Engineer: The target is a type II toxin-antitoxin system HicB family antitoxin from Alphaproteobacteria.

Target sequence: MRETHYVYPAIFKRDSAGRIFVAFPDLPEALTDGATEAEAMSEAADCLSEALMNRILHDEAVPYPSAIGRRHRAVAPDPTVALKAALHRVAAERHVTAAEMARRLDIDHKDARRLLDPRHKSKLPRLAAALDALGCGVSVVVAERA

Starting minibinder: ERERERERERGLQLFIPRRPDKSSVELLKEIIEIFKEVNPAFYERNKDELEEILKTGNFPFYFLFR

Predicted structure:
Amino acid sequence: MRETHYVYPAIFKRDSAGRIFVAFPDLPEALTDGATEAEAMSEAADCLSEALMNRILHDEAVPYPSAIGRRHRAVAPDPTVALKAALHRVAAERHVTAAEMARRLDIDHKDARRLLDPRHKSKLPRLAAALDALGCGVSVVVAERA
Amino acid sequence: ERERERERERGLQLFIPRRPDKSSVELLKEIIEIFKEVNPAFYERNKDELEEILKTGNFPFYFLFR
Repeated sequence: MRETHYVYPAIFKRDSAGRIFVAFPDLPEALTDGATEAEAMSEAADCLSEALMNRILHDEAVPYPSAIGRRHRAVAPDPTVALKAALHRVAAERHVTAAEMARRLDIDHKDARRLLDPRHKSKLPRLAAALDALGCGVSVVVAERA
Repeated sequence: ERERERERERGLQLFIPRRPDKSSVELLKEIIEIFKEVNPAFYERNKDELEEILKTGNFPFYFLFR
């Protein structure tokens, strides 16, 4: 059984001006910074989400997250974006078009395209149903920070 | 929306933090040093384009400043 946890490794580094740059080894195009570690983490999550959405928009490969190493901070994207990325990847792997998605879900073609469109604000149950139709279960893990 | 997705495969695209305290060239130089450390393969693949941008100061319109 294969599971994907959409949590990406990020490197946080202070620059010459004292701000904290954040870079993602899996998504080199995703760069941001913040004045504090808390701000940099918030900016990192937003930047990661935008980079994932941009890859989906341009029909580019969305990489699986690499392992979180000792020098990494773990960053999660917006949960809706994570599900959009998962749907994009599974649909591509299984050669499922928007038309085939529409047939499997008994929805019109326009609604299927919206599920696949990273700019459209799809509801979580609709994304989960689409993934289920492609043979993927979705579960939620809530981790309390100490 | 979808029409822009079908135009063609893009070249080098970056999300870059807005830094009003730095020139774009200064910022790109710092970013390049980060690429060399974080993702050297990405740097090697793109170094000619990155150097051309530094030399000319002509930043591609598809760089996304945040």

Every structure and effect here is a prediction, and none rests on measurement.

The first mutant is R66L. The binder's Arg66 forms salt bridges with the target's Glu43 and Glu50, hydrogen-bonds to Thr32 and touches Cys47. What happens?

Analyst: Predicted affinity is about the same, so the starting design stays as the baseline. Leu66 makes no lasting target contact, while the binder's Arg10 gains a salt bridge to the target's Glu29, which may compensate.

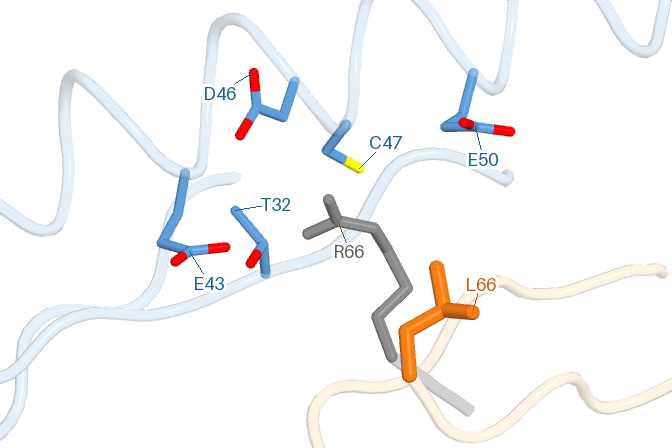
R66L beside the target's Thr32, Glu43, Cys47 and Glu50, with the old side chain gray, the new one orange and target residues blue. Throughout, dashed lines are the polar contacts of just the one model drawn; only those that persist from model to model count as bonds in the text.

Engineer: What about N39A? The binder's loop residue Asn39 hydrogen-bonds to the backbone of the target's Pro25.

Analyst: Predicted affinity increases, and this mutant becomes the baseline. Ala39 rests against the target's Pro28. A small nonpolar group probably suits that proline ring, and it avoids the cost of stripping water from an amide.

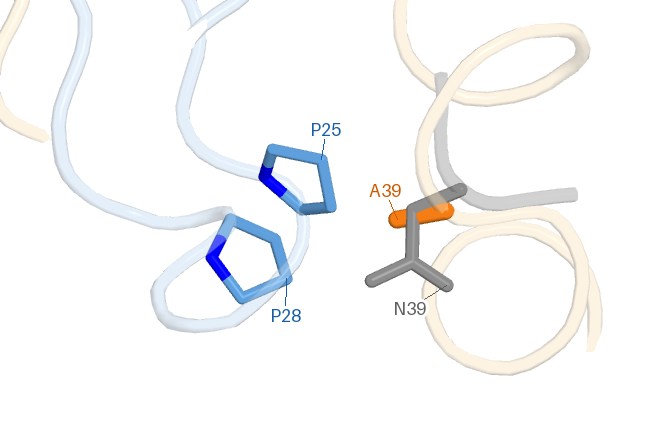
N39A with the target's Pro25 and Pro28.

Engineer: And K55R? Lys55, in the binder's third helix, has no persistent contact with the target.

Analyst: Predicted affinity is essentially unchanged, and Lys55 stays. Arginine keeps the positive charge and likewise finds no target partner.

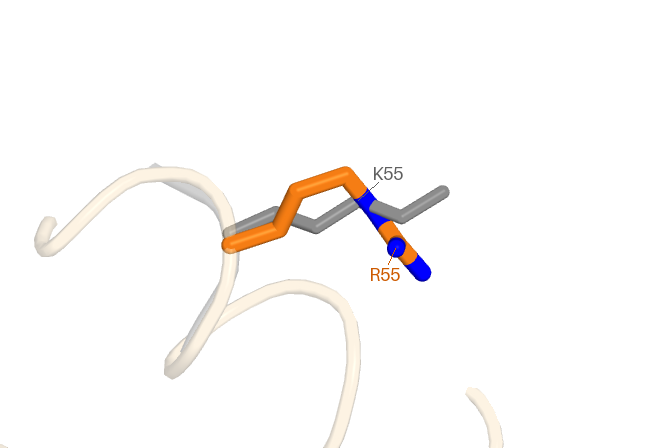
K55R, with no target residue near enough to draw.

Engineer: Next is F15H. The binder's loop residue Phe15 pairs its backbone with the target's Glu29 and Leu31, and touches Glu29, Ala30, Glu50, Ala51 and Asn54.

Analyst: Predicted affinity decreases sharply, so the replacement is dropped. No reliable bound arrangement emerges. Histidine is smaller and more polar, and plausibly a poor match for a site lined partly by alanines.

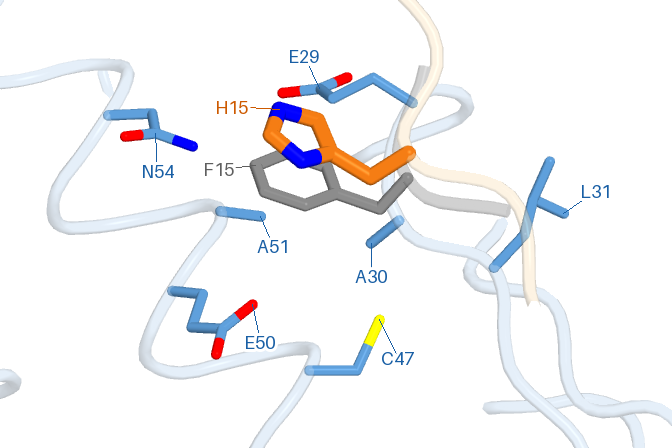
F15H among the target's Glu29, Ala30, Leu31, Glu50, Ala51 and Asn54.

Engineer: How does F35L fare? Phe35, in the binder's second helix, lies against the target's Pro28 and Leu31.

Analyst: It is predicted to boost binding and joins the baseline. Leu35 keeps only the Pro28 contact. Meanwhile the binder's Glu30 reaches the target's Phe21, and its Arg10 hydrogen-bonds to the target's His58. A smaller hydrophobic side chain may let the helix settle more comfortably.

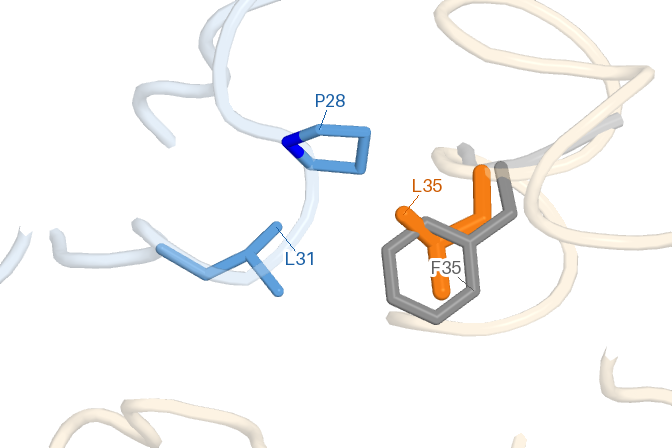
F35L with the target's Pro28 and Leu31.

Engineer: What of V38K? On the same binder helix, Val38 nestles against the target's Ile11, Ala23 and Pro25.

Analyst: Predicted affinity is far lower, and Val38 stays. The mutant has no trustworthy placement on the target. Lysine would probably force a long, charged side chain into a nonpolar patch suited to a compact one.

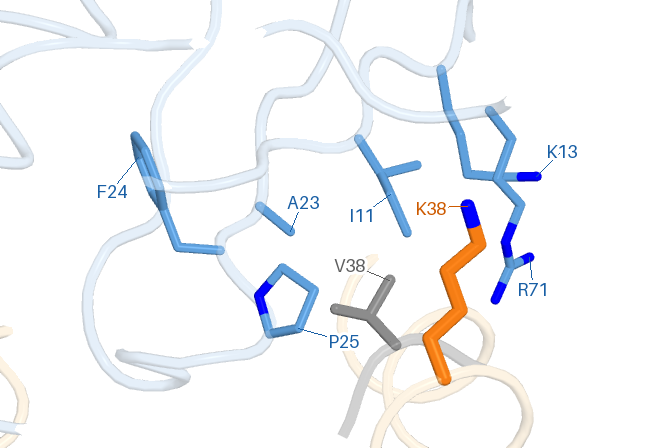
V38K laid onto the earlier design's pose, near the target's Ile11, Ala23 and Pro25.

Engineer: And L28M? Leu28, also in the binder's second helix, makes no regular target contact.

Analyst: Predicted affinity is higher, so Met28 is carried forward. It makes no regular contact either. The binder's Gln13 gains a hydrogen bond to the target's Asn54, while its Arg10 and Arg66 lose hydrogen bonds. These shifts do not clearly explain the gain.

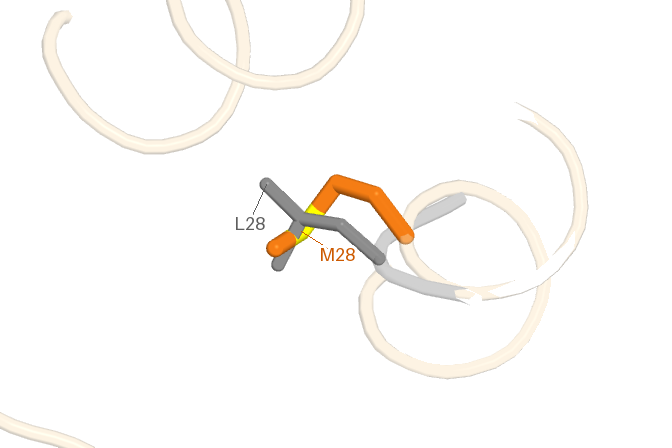
L28M, with no target residue within drawing range.

Engineer: The next mutant combines L54A in the binder's third helix with F61P, L64H and F65L in the loop beyond it. None of the old residues consistently touches the target.

Analyst: Together they are predicted to boost binding, and all enter the baseline. Only His64 reaches the target, grazing Asn54. The binder's Arg66 gains hydrogen bonds to the target's Thr32 and the backbone of Glu43. Less hydrophobic bulk may help the tail position Arg66, but no single replacement can take the credit.

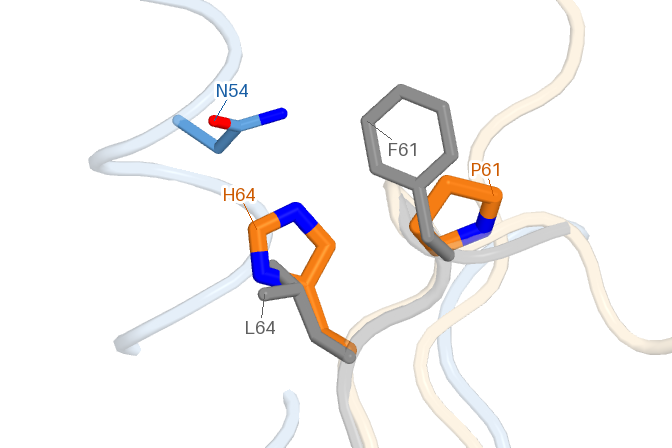
L64H and F61P with the target's Asn54.

Engineer: What about L14F, F15L, R19I and K22R together? The binder's Leu14 touches the target's Glu29, and Phe15 occupies its site by Ala51. Its Arg19 forms salt bridges with the target's Asp15 and Asp33, close to the target's own Arg19. Its Lys22 brushes the target's Asp15, Ser16 and Ala17.

Analyst: Predicted affinity decreases steeply, and the baseline stands. Phe14 still touches Glu29 and Arg22 bridges to Asp15, but Leu15 keeps only the backbone pairing with Glu29. Ile19 trades the salt bridges for contact with the target's Arg19 and Phe21. The losses at binder positions 15 and 19 are likely causes, though this mutant cannot separate them.

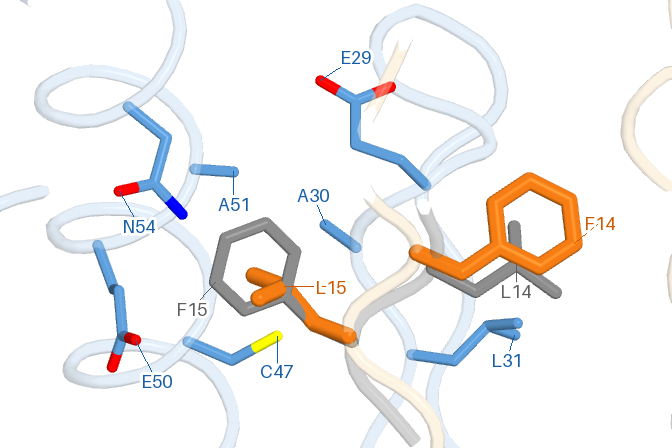
F15L and L14F near the target's Glu29, Leu31, Glu50, Ala51 and Asn54.

Engineer: Then I31L? Ile31, in the binder's second helix, only skims the target's Leu31.

Analyst: Predicted affinity holds about level, so Ile31 remains. The new leucine contacts the target's Phe21 and Leu31, but the binder's Glu37 loses its salt bridge to the target's Arg71. The changes may offset each other.

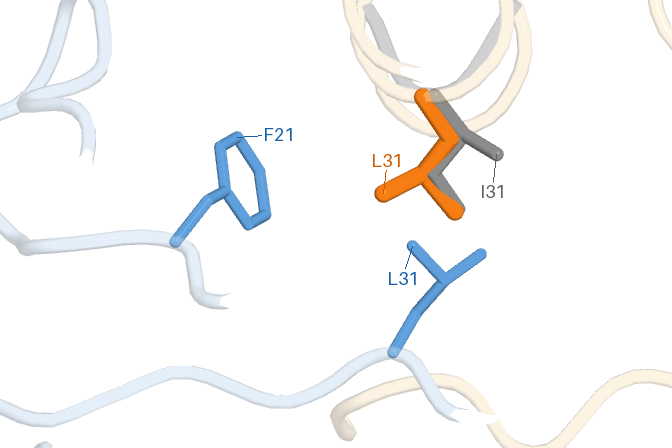
I31L with the target's Phe21 and Leu31.

Engineer: How about E37D? The binder's Glu37 forms salt bridges with the target's Lys13 and Arg71.

Analyst: There is little change in predicted affinity, and the baseline keeps glutamate. Asp37 preserves the same bridges, perhaps because those long, flexible partners can accommodate a shorter acid.

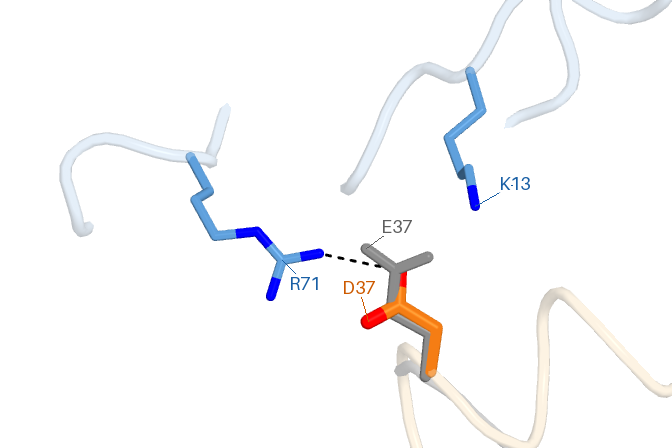
E37D with the target's Lys13 and Arg71.

Engineer: And F15N? In the baseline, the binder's Phe15 pairs with the target backbone at Glu29 and Leu31, and touches Glu29, Glu50, Ala51 and Asn54.

Analyst: This is predicted to diminish binding and is set aside. Asn15 retains the backbone hydrogen bonds but loses the ring's packing, suggesting that backbone pairing alone cannot replace a large nonpolar side chain.

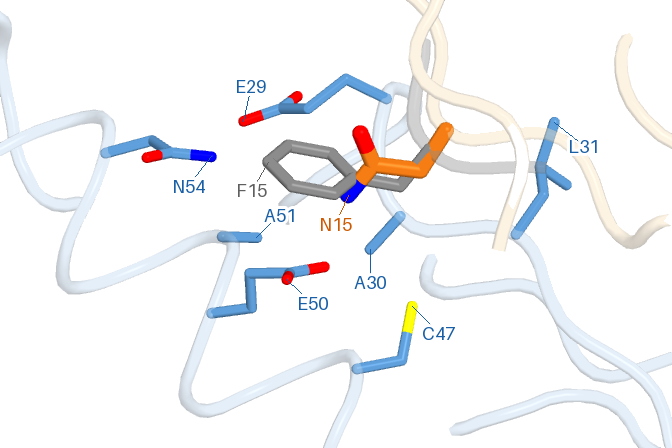
F15N among the target's Glu29, Leu31, Glu50, Ala51 and Asn54.

Engineer: What does F42I do? Phe42, in the binder's third helix, leans on the target's Pro28.

Analyst: Predicted affinity is much lower, so Phe42 stays. Ile42 still touches Pro28, but the binder's Phe15 loses its backbone pairing with the target's Leu31 and its packing against Glu29 and Asn54. The binder's Leu12 now meets the target's Glu29, Arg55 and Glu60. The aromatic ring may help hold the binder in a shape that seats this loop.

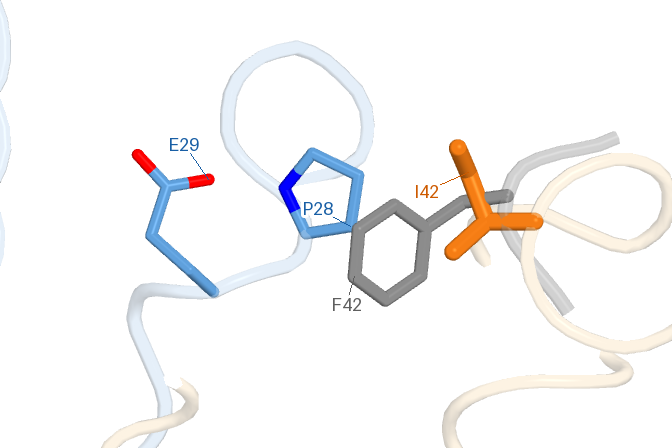
F42I with the target's Pro28 and Glu29.

Engineer: Next is R19K. The binder's Arg19 bridges to the target's Asp15 and Asp33 and lies against the target's Arg19.

Analyst: Predicted affinity decreases greatly, and arginine is retained. Lys19 keeps the salt bridges and touches the target's Phe21 and Asp33, but no longer rests on the target's Arg19, though their like charges remain close. Arginine's flat guanidinium group may stack and hydrogen-bond in ways that neither lysine nor isoleucine can.

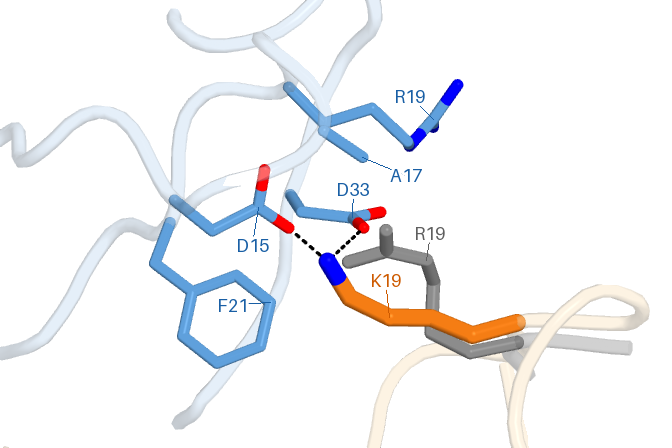
R19K with the target's Asp15, Arg19, Phe21 and Asp33.

Engineer: What about L27M, E30K, E37Q and R66V together? The binder's Leu27 touches the target's Phe21, Glu30 sits near the like-charged Asp15, and Glu37 bridges to Lys13 and Arg71. Its Arg66 engages the target's Thr32, Glu43, Asp46, Cys47 and Glu50.

Analyst: The set is predicted to diminish binding severely and is not kept. No dependable complex emerges. Removing the charges at binder positions 37 and 66 together may be costly, but blame cannot be assigned, especially as R66L alone makes little difference in the starting design.

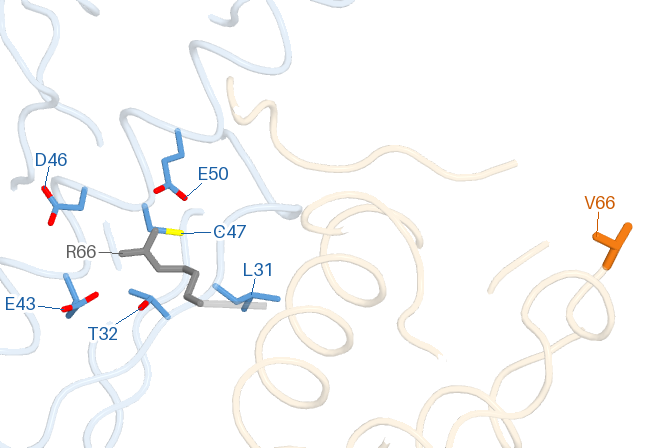
R66V laid onto the earlier design's pose, near the target's Thr32, Glu43, Asp46, Cys47 and Glu50.

Engineer: And F15W? The binder's Phe15 still pairs with the target's Glu29 and Leu31, and touches Glu29, Glu50, Ala51 and Asn54.

Analyst: Predicted affinity is lower, so phenylalanine stays. Trp15 keeps the backbone pairing and most of the packing, losing that against Glu29. Since histidine and asparagine also fare worse, the site seems to favor both phenylalanine's size and its wholly nonpolar ring.

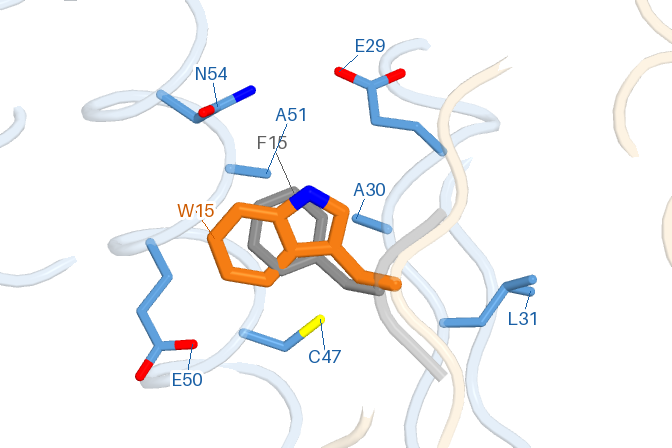
F15W among the target's Glu29, Leu31, Glu50, Ala51 and Asn54.

Engineer: Which design comes out best overall?

Analyst: The baseline carrying L28M, F35L, N39A, L54A, F61P, L64H and F65L. Its predicted affinity is far higher than the starting design's, and its interface is modelled with confidence.

Final sequence: ERERERERERGLQLFIPRRPDKSSVELMKEIIEILKEVAPAFYERNKDELEEIAKTGNFPPYFHLR

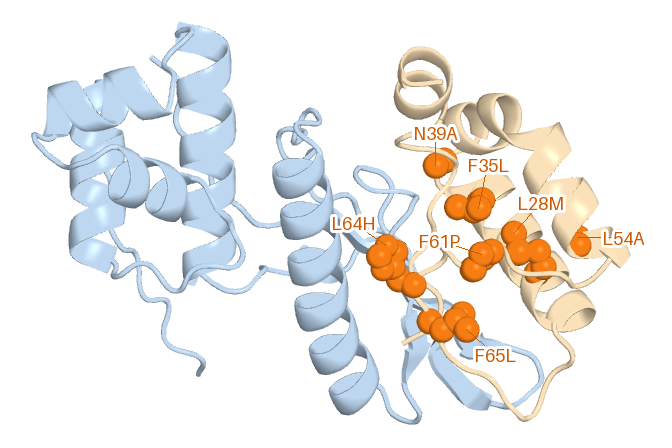
The whole final complex, with the target pale blue, the binder pale orange and side chains that differ from the start as orange spheres.

Engineer: What does this target want from a binder?

Analyst: The predictions favor a loop that pairs with the target backbone at Glu29 and Leu31, with phenylalanine at binder position 15 against the target's Glu50, Ala51 and Asn54. They favor arginine at binder position 19 for the target's Asp15 and Asp33, and a compact hydrophobe at 38 for its Ile11, Ala23 and Pro25.

Around the target's Pro28, the preferred binder residues are leucine at 35, alanine at 39 and phenylalanine at 42. Either acid serves at 37, facing the target's Lys13 and Arg71. The binder's Arg66 complements the target's Glu43 and Glu50, though it is replaceable in the starting design.

The predictions argue against polar or oversized side chains at binder position 15, lysine at 19 or 38, and isoleucine at 42, even where the replacement keeps the old contacts.